Client: What kind of surface does the binder cover on this DUF3299 domain-containing protein from Cytophagales?

The target: MGRWFQRRVQTLWTGVLLCFSAGFVALGQIPPPVTNGWALFSQVKYSQRFFKEYNESFLVPAFDARMRQYENQEVLLKGHYMPLDLEEKNVIILSKFPYSACFFCGGAGPESVAEIHFRTKPPRFKTDQVLQVSGKLVLNTNDVNHMNFILKDAELIIP

The starting minibinder, 63 residues long: MELSAMFKRFIELAKELAASDSPSAEVFRKFLEYIENPENREKAYELFKIGGFFGFLKRLKKR

Backbone model:
């Protein structure tokens, strides 16, 4: 008698929890875009790692669980166009700092540069043109051929 | 100071790009000016060891 009742009560309780959880997820909020992506990137720490493929040590970002919550989230960046013509279509480099003080001149760290993959072909930009872009965050730890911070399916935001 | 073979190849590529008609040429001219100072060259080598920066140059369009 008690075991039958106990099983029945737990079944009902489990069913209620599943419905509540499913309802909560279904009513879940679309998180607002991260409005200052550079501030988010500045929280990332780096460590040295040896890559056998290149016989060289590289600095790699340590993306913790809190940082990984932002993967595939919309991130806004306002920065300077870098005149780096890449073989990939619709890809540009955006810098937090102007060309004279950017990452390529040793003035800033890897958190100040992002690789932007536009969803559609962007217009041509001028060196140091200030752009506002929005895209889905991709966190790159291990591929030394790409920047650590990538925006995919990106769009130019026109004020 | 000893530079890695890869960083030396990077500098040679930068010289080629700086002399080109590429839109990227100005970036590499400025980089080459920066590393004329040995202290700056050492800083550039440490930045070269940051991932995407190294592999990034292999993705640049040729003239």
């Amino acid at each position: 008698m008690g075991r039958w009742f106990q099983r029945r009560v737990q079944t009902l309780w489990t069913g209620v929890l599943l419905c509540f959880s499913a309802g909560f997820v279904a009513l879940g909020q679309i998180p607002p875009p991260v409005t200052n992506g550079w501030a988010l990137f500045s929280q990332v720490k780096y460590s040295q790692r040896f890559f056998k493929e290149y016989n060289e040590s590289f600095l790699v970002p340590a993306f913790d669980a809190r940082m990984r919550q932002y993967e595939n989230q919309e991130v806004l960046l306002k920065g300077h166009y870098m005149p780096l013509d890449l073989e990939e279509k619709n890809v540009i480099i955006l810098s937090k700092f102007p060309y004279s003080a950017c990452f390529f001149c040793g003035g800033a760290g890897p958190e100040s540069v992002a690789e932007i993959h536009f969803r559609t072909k962007p217009p041509r930009f001028k060196t140091d043109q200030v752009l506002q872009v929005s895209g889905k965050l991709v966190l790159n730890t291990n591929d030394v051929n790409h920047m650590n911070f990538i925006l995919k399916d990106a769009e130019l935001i026109i004020p | 100071m000893e530079l890695s073979a890869m960083f030396k190849r990077f500098i040679e590529l930068a010289k080629e790009l700086a002399a080109s008609d590429s839109p990227s040429a100005e970036v590499f001219r400025k980089f080459l000016e920066y590393i004329e100072n040995p202290e700056n060259r050492e800083k550039a080598y440490e930045l070269f060891k940051i991932g995407g920066f190294f592999g990034f140059l292999k993705r640049l369009k040729k003239r």

Consultant: Mostly loops, with some strands and short helical stretches. All structures and binding outcomes here are computed, not measured. Each mutant is compared with the reference, the best design up to that point.

Client: What do M6L and Y45N do to the starting binder?

Consultant: Predicted binding is about the same. The replacements sit in helices 1 and 3, but neither design docks convincingly, so there are no contacts to interpret.

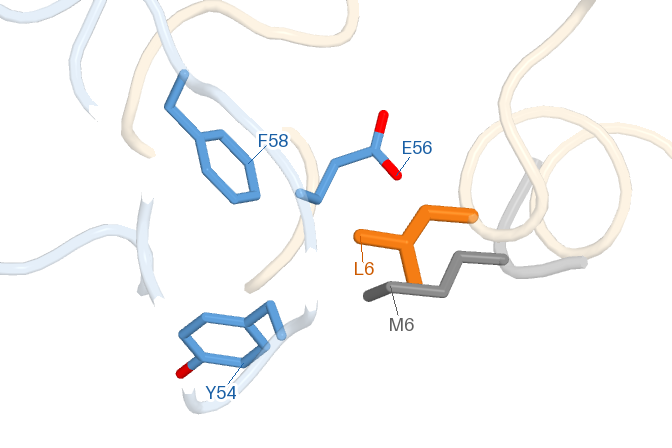
M6L near target Y54, E56 and F58, with the old side chain gray, the new one orange and target residues blue. The close-ups each come from a single predicted structure, whose polar contacts are dashed; the text follows the consensus of the predictions, so the two can differ.

Client: And P23H with K49N?

Consultant: These loop replacements leave predicted binding much as it is. The binder's placement remains uncertain.

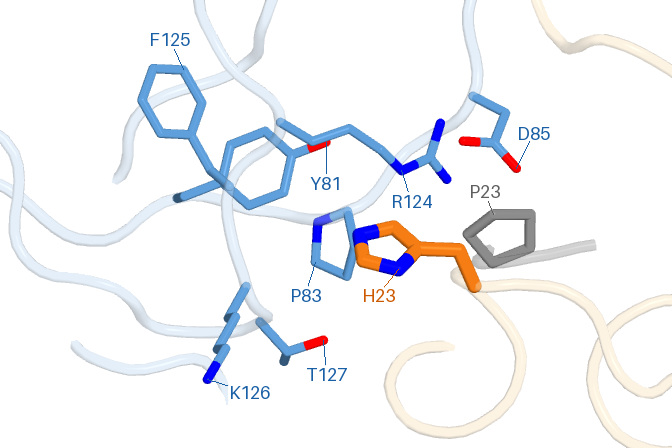
P23H near target P83, D85 and R124.

Client: How about E26F and R59K?

Consultant: This mutant is predicted to bind more weakly. Helix 2 trades an acid for a ring and helix 4 swaps positive side chains, but without a reliable pose the cause is unclear.

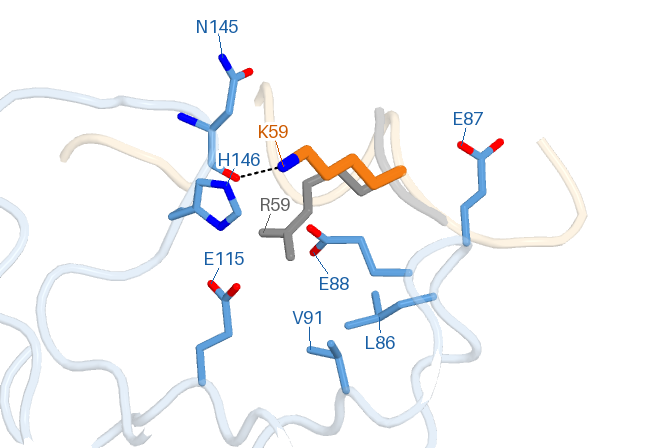
R59K near target E88, E115 and H146.

Client: What happens with L47N and F56L?

Consultant: The mutant is predicted to bind more tightly and becomes the reference. A credible pose appears. In helix 3, binder N47 lies against target F103 and hydrogen-bonds to the backbone of F103 and A108, which a leucine side chain cannot do. In helix 4, binder L56 meets the target's hydrophobic F104 and M147. Either replacement could be responsible.

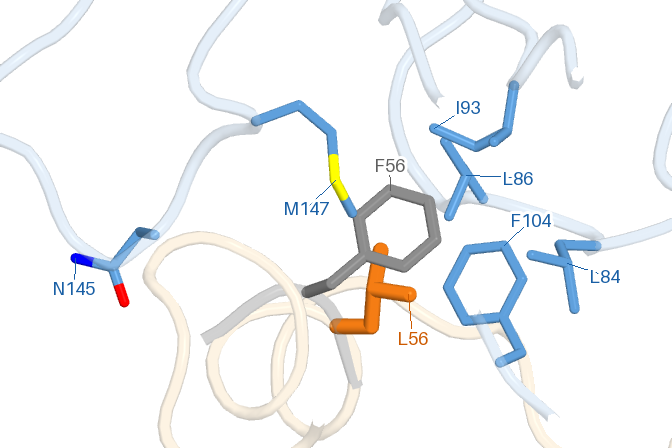
F56L near target L84, F104 and M147.

Client: What about I50S and G52A?

Consultant: Little changes in predicted binding. In this binder loop, I50 rests on target L59, F103 and P110, whereas serine reaches only P110. Alanine trades G52's backbone hydrogen bond with target V144 for contact with M147. New contacts elsewhere may offset the losses.

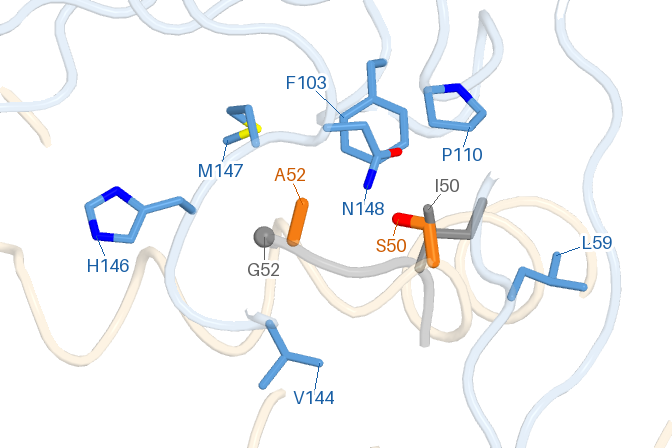
I50S and G52A near target L59, F103, P110, V144 and M147.

Client: And S24G with R63K?

Consultant: Predicted binding holds level. Helix 2 loses S24's hydrogen bonds to the backbone of target P83 and D85, and the binder's tail loses R63's salt bridge with D85. Neither seems essential in this reference.

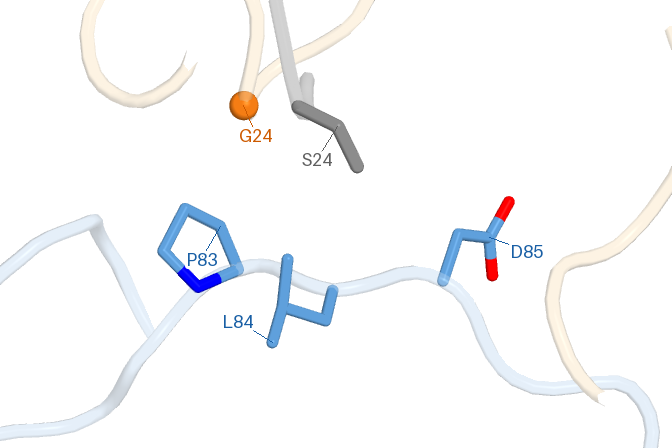
S24G near target P83, L84 and D85.

Client: How does V27I fare with G52A?

Consultant: It is predicted to bind about as well as the reference. In helix 2, V27 touches target P83 and Y99, while isoleucine covers M82, P83 and L84, exchanging one set of hydrophobic neighbors for another. Binder A52 again gives up the bond to target V144 and touches M147.

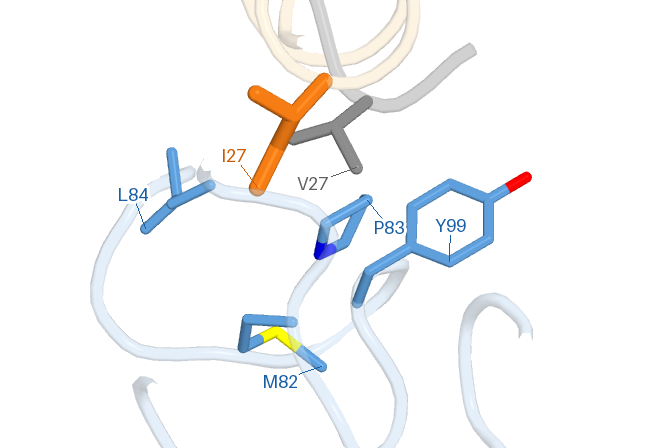
V27I near target M82, P83, L84 and Y99.

Client: What about N47I and R59Q?

Consultant: Far weaker binding is predicted, and the pose becomes unreliable. Isoleucine cannot make binder N47's side-chain hydrogen bonds. Binder R59 forms salt bridges with target E88 and E115 and hydrogen-bonds to H146 and the backbone of N145; glutamine is shorter and uncharged. Either loss could unseat the binder.

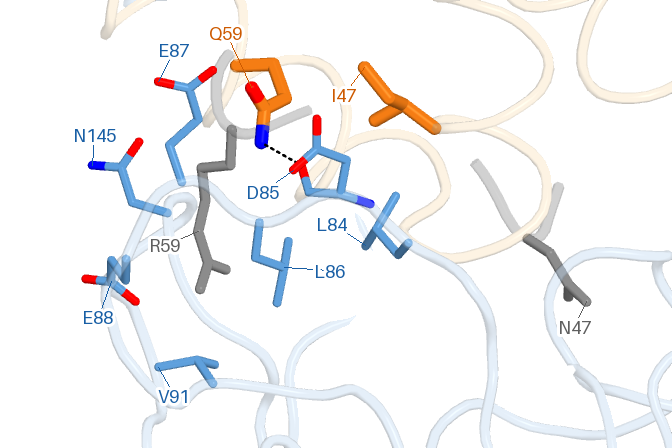
R59Q and N47I, with target residues including E87, E88 and N145.

Client: And M1V with R59Y?

Consultant: The pair is predicted to bind more weakly, again without a dependable pose. Binder M1 only grazes target Y54, so the likelier cause is tyrosine's inability to replace arginine's salt bridges.

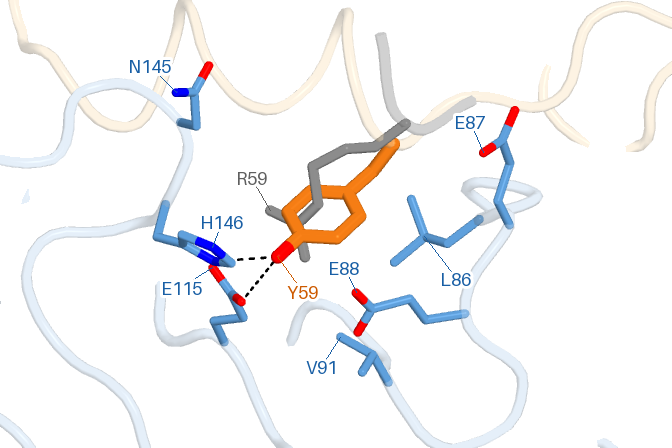
R59Y near target E88, E115 and H146.

Client: What do E2D and L60V do?

Consultant: They make no real difference to predicted binding. Neither acid at binder position 2 holds on to the target. Near the other end, L60 leans on target L84, while valine only brushes D85, L86 and E87, an apparently affordable loss.

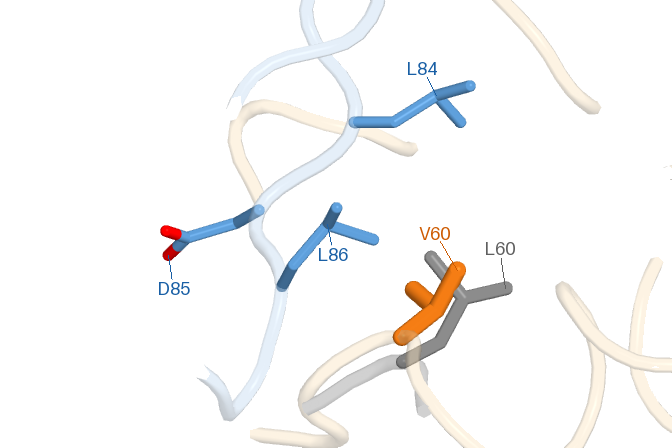
L60V near target L84, D85 and L86.

Client: How about K30R and G51N?

Consultant: This mutant is predicted to bind far more tightly and is the new reference. In helix 2, R30 keeps the lysine's contact with target Y99, reaches S100 and C105, and hydrogen-bonds to the S100 backbone. Binder G51 only skims a target loop, whereas N51 rests on V144 and hydrogen-bonds to N148 and the backbone of N140 and T141. Its amide plausibly suits these polar groups, though the two replacements' shares are unknown.

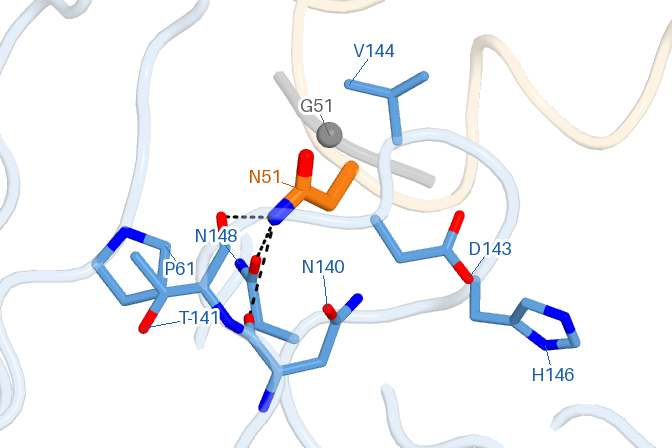
G51N near target N140, T141, V144 and N148.

Client: What about S24N with G52A?

Consultant: The prediction is much weaker binding. Binder S24 makes little contact in this reference, and asparagine adds a hydrogen bond to the backbone of target D85. Binder G52, however, now has backbone bonds with target V144 and H146, and alanine loses them. With N51 next door, the loop may no longer accommodate a methyl group, though S24N could also contribute.

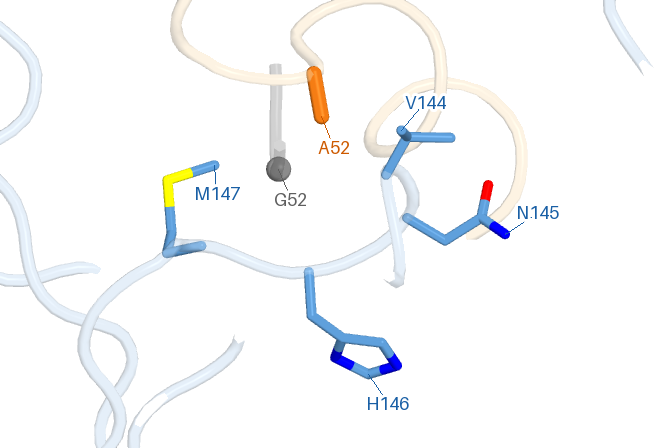
G52A near target V144, H146 and M147.

Client: And K49F with G52A?

Consultant: This too is predicted to bind far more weakly. Binder F49 keeps the lysine's contacts with target E56 and F58 and its backbone bond with L59, but loses the E56 salt bridge. Binder A52 touches target M147 instead of bonding with V144 and H146. As the shared replacement, G52A is the main suspect.

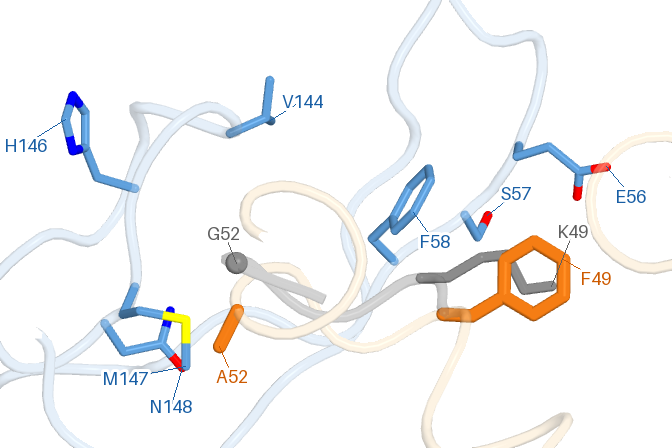
K49F and G52A near target E56, F58, V144 and H146.

Client: What happens with F54D and G55V?

Consultant: Predicted binding weakens sharply. In helix 4, binder F54 nestles among target Y54, F58 and V144, a hydrophobic patch that charged aspartate hardly reaches. Valine presses on target V144 and N145, which binder G55 only grazes. Lost ring packing and added bulk are both plausible causes.

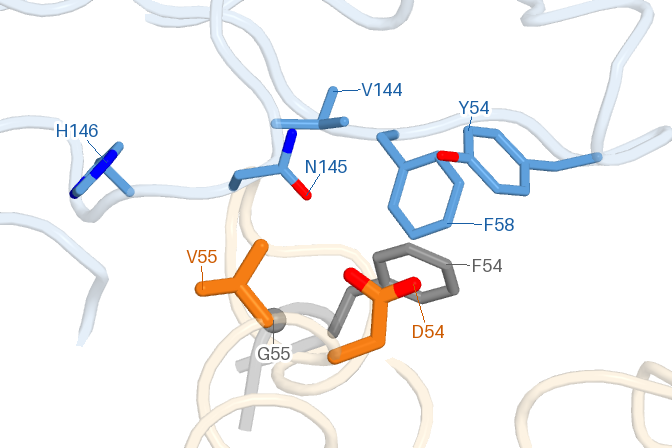
F54D and G55V near target Y54, F58, V144 and N145.

Client: How do P23R and K49F fare?

Consultant: Together they are predicted to bind more tightly, so they enter the reference. Binder P23 scarcely meets the target, while arginine hydrogen-bonds to the backbone of target F125, despite the like charge of nearby R124. Binder F49 again lies on target E56 and F58 without the salt bridge. The credit cannot be divided, but F49 is evidently tolerated, which strengthens the case against G52A.

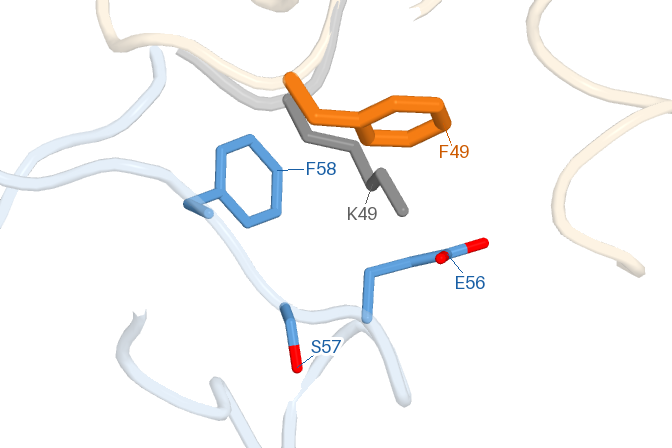
K49F near target E56, S57 and F58.

Client: What about S24N and F48N?

Consultant: A large drop in binding is predicted. Binder S24 now hydrogen-bonds to target D85 and the backbone of P83 and D85; asparagine keeps only the D85 backbone bond. In helix 3, F48 has no lasting target contact, while N48 bonds to the backbone of target L59. Perhaps the ring supports the binder's own fold, but the contacts do not settle the cause.

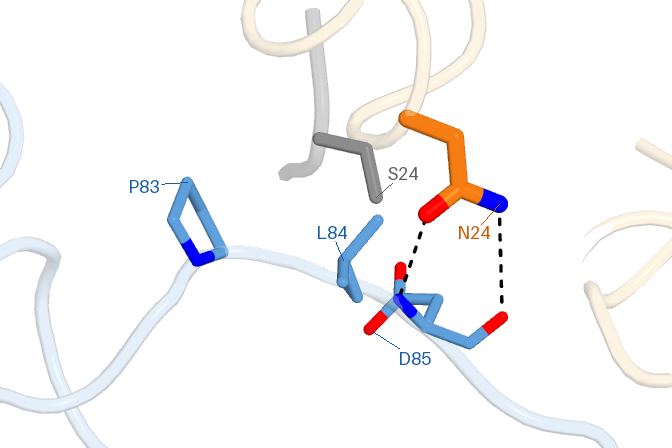
S24N near target P83, L84 and D85.

Client: And V27F with K62R?

Consultant: Tighter binding is predicted, and this mutant becomes the reference. Binder V27 touches only target P83, whereas F27 spreads over P83, L84, Y99 and F104 and makes a backbone hydrogen bond to Y99. In the binder's tail, K62 has no stable partner and R62 merely brushes target E87. The ring filling a hydrophobic patch is therefore the likelier explanation.

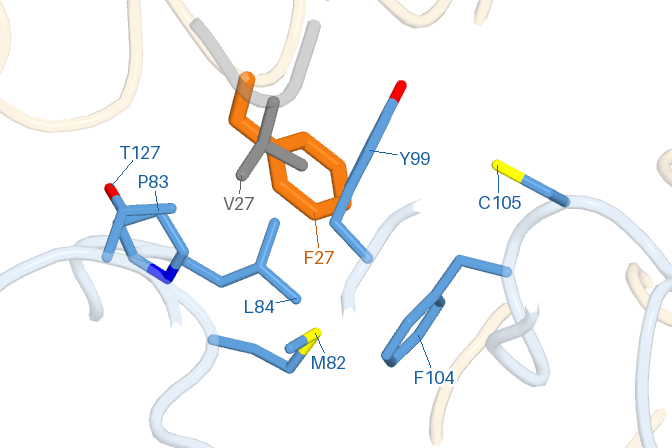
V27F near target P83, L84, Y99 and F104.

Client: How about F54Y and G55K?

Consultant: The mutant is predicted to bind more weakly. Tyrosine keeps the contact with target F58 but loses target Y54 and V144. Binder G55 now has a backbone bond with target V144; lysine gives that up, lying along V144 to M147 and bonding to the H146 backbone. The pose shifts, and binder F27 leaves target F104. Extra bulk may displace helix 4, though neither replacement is isolated.

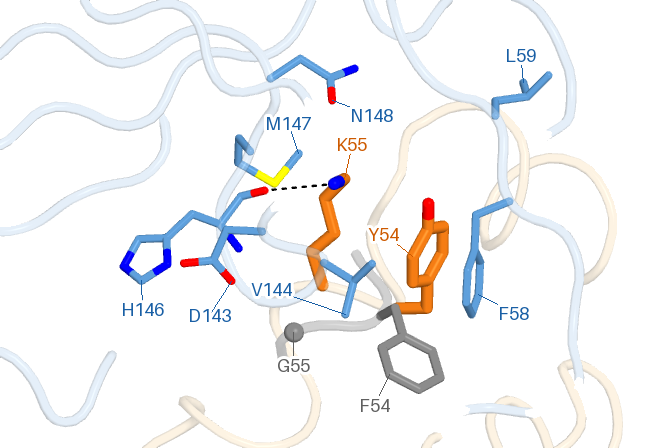
G55K and F54Y near target F58, V144, H146 and M147.

Client: Which design comes out best?

Consultant: The one carrying P23R, V27F, K30R, L47N, K49F, G51N, F56L and K62R. It is predicted to bind far more tightly than the start, with a confidently modelled interface.

Its sequence: MELSAMFKRFIELAKELAASDSRSAEFFRRFLEYIENPENREKAYENFFINGFFGLLKRLKRR

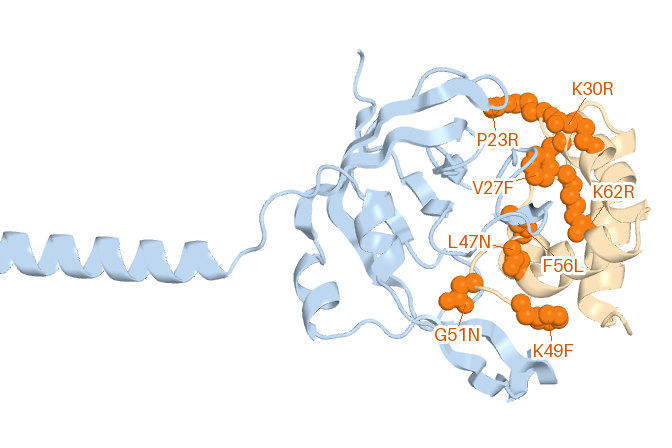
The whole final complex, with the target pale blue, the binder pale orange and side chains that differ from the start as orange spheres.

Client: So what does this target want from a binder?

Consultant: The predictions favor hydrophobic packing combined with hydrogen bonds to the target's backbone. Binder F27 and L56 cover target L84 and F104, while binder F49 and F54 meet target F58. Asparagine suits binder position 47, bonding to target F103 and A108, and position 51, bonding to T141 and N148. Binder R30 rests on target Y99, and binder R59 pairs with target E88 and E115. Glycines at binder positions 52 and 55 let the backbone approach target V144.

The predictions argue against replacing binder R59, putting aspartate or tyrosine at 54, enlarging G55, or enlarging G52 once N51 is present. Asparagine at 24 or 48 and isoleucine at 47 also appear only in mutants predicted to bind much more weakly. Since the replacements come in pairs, each single-position preference remains an inference.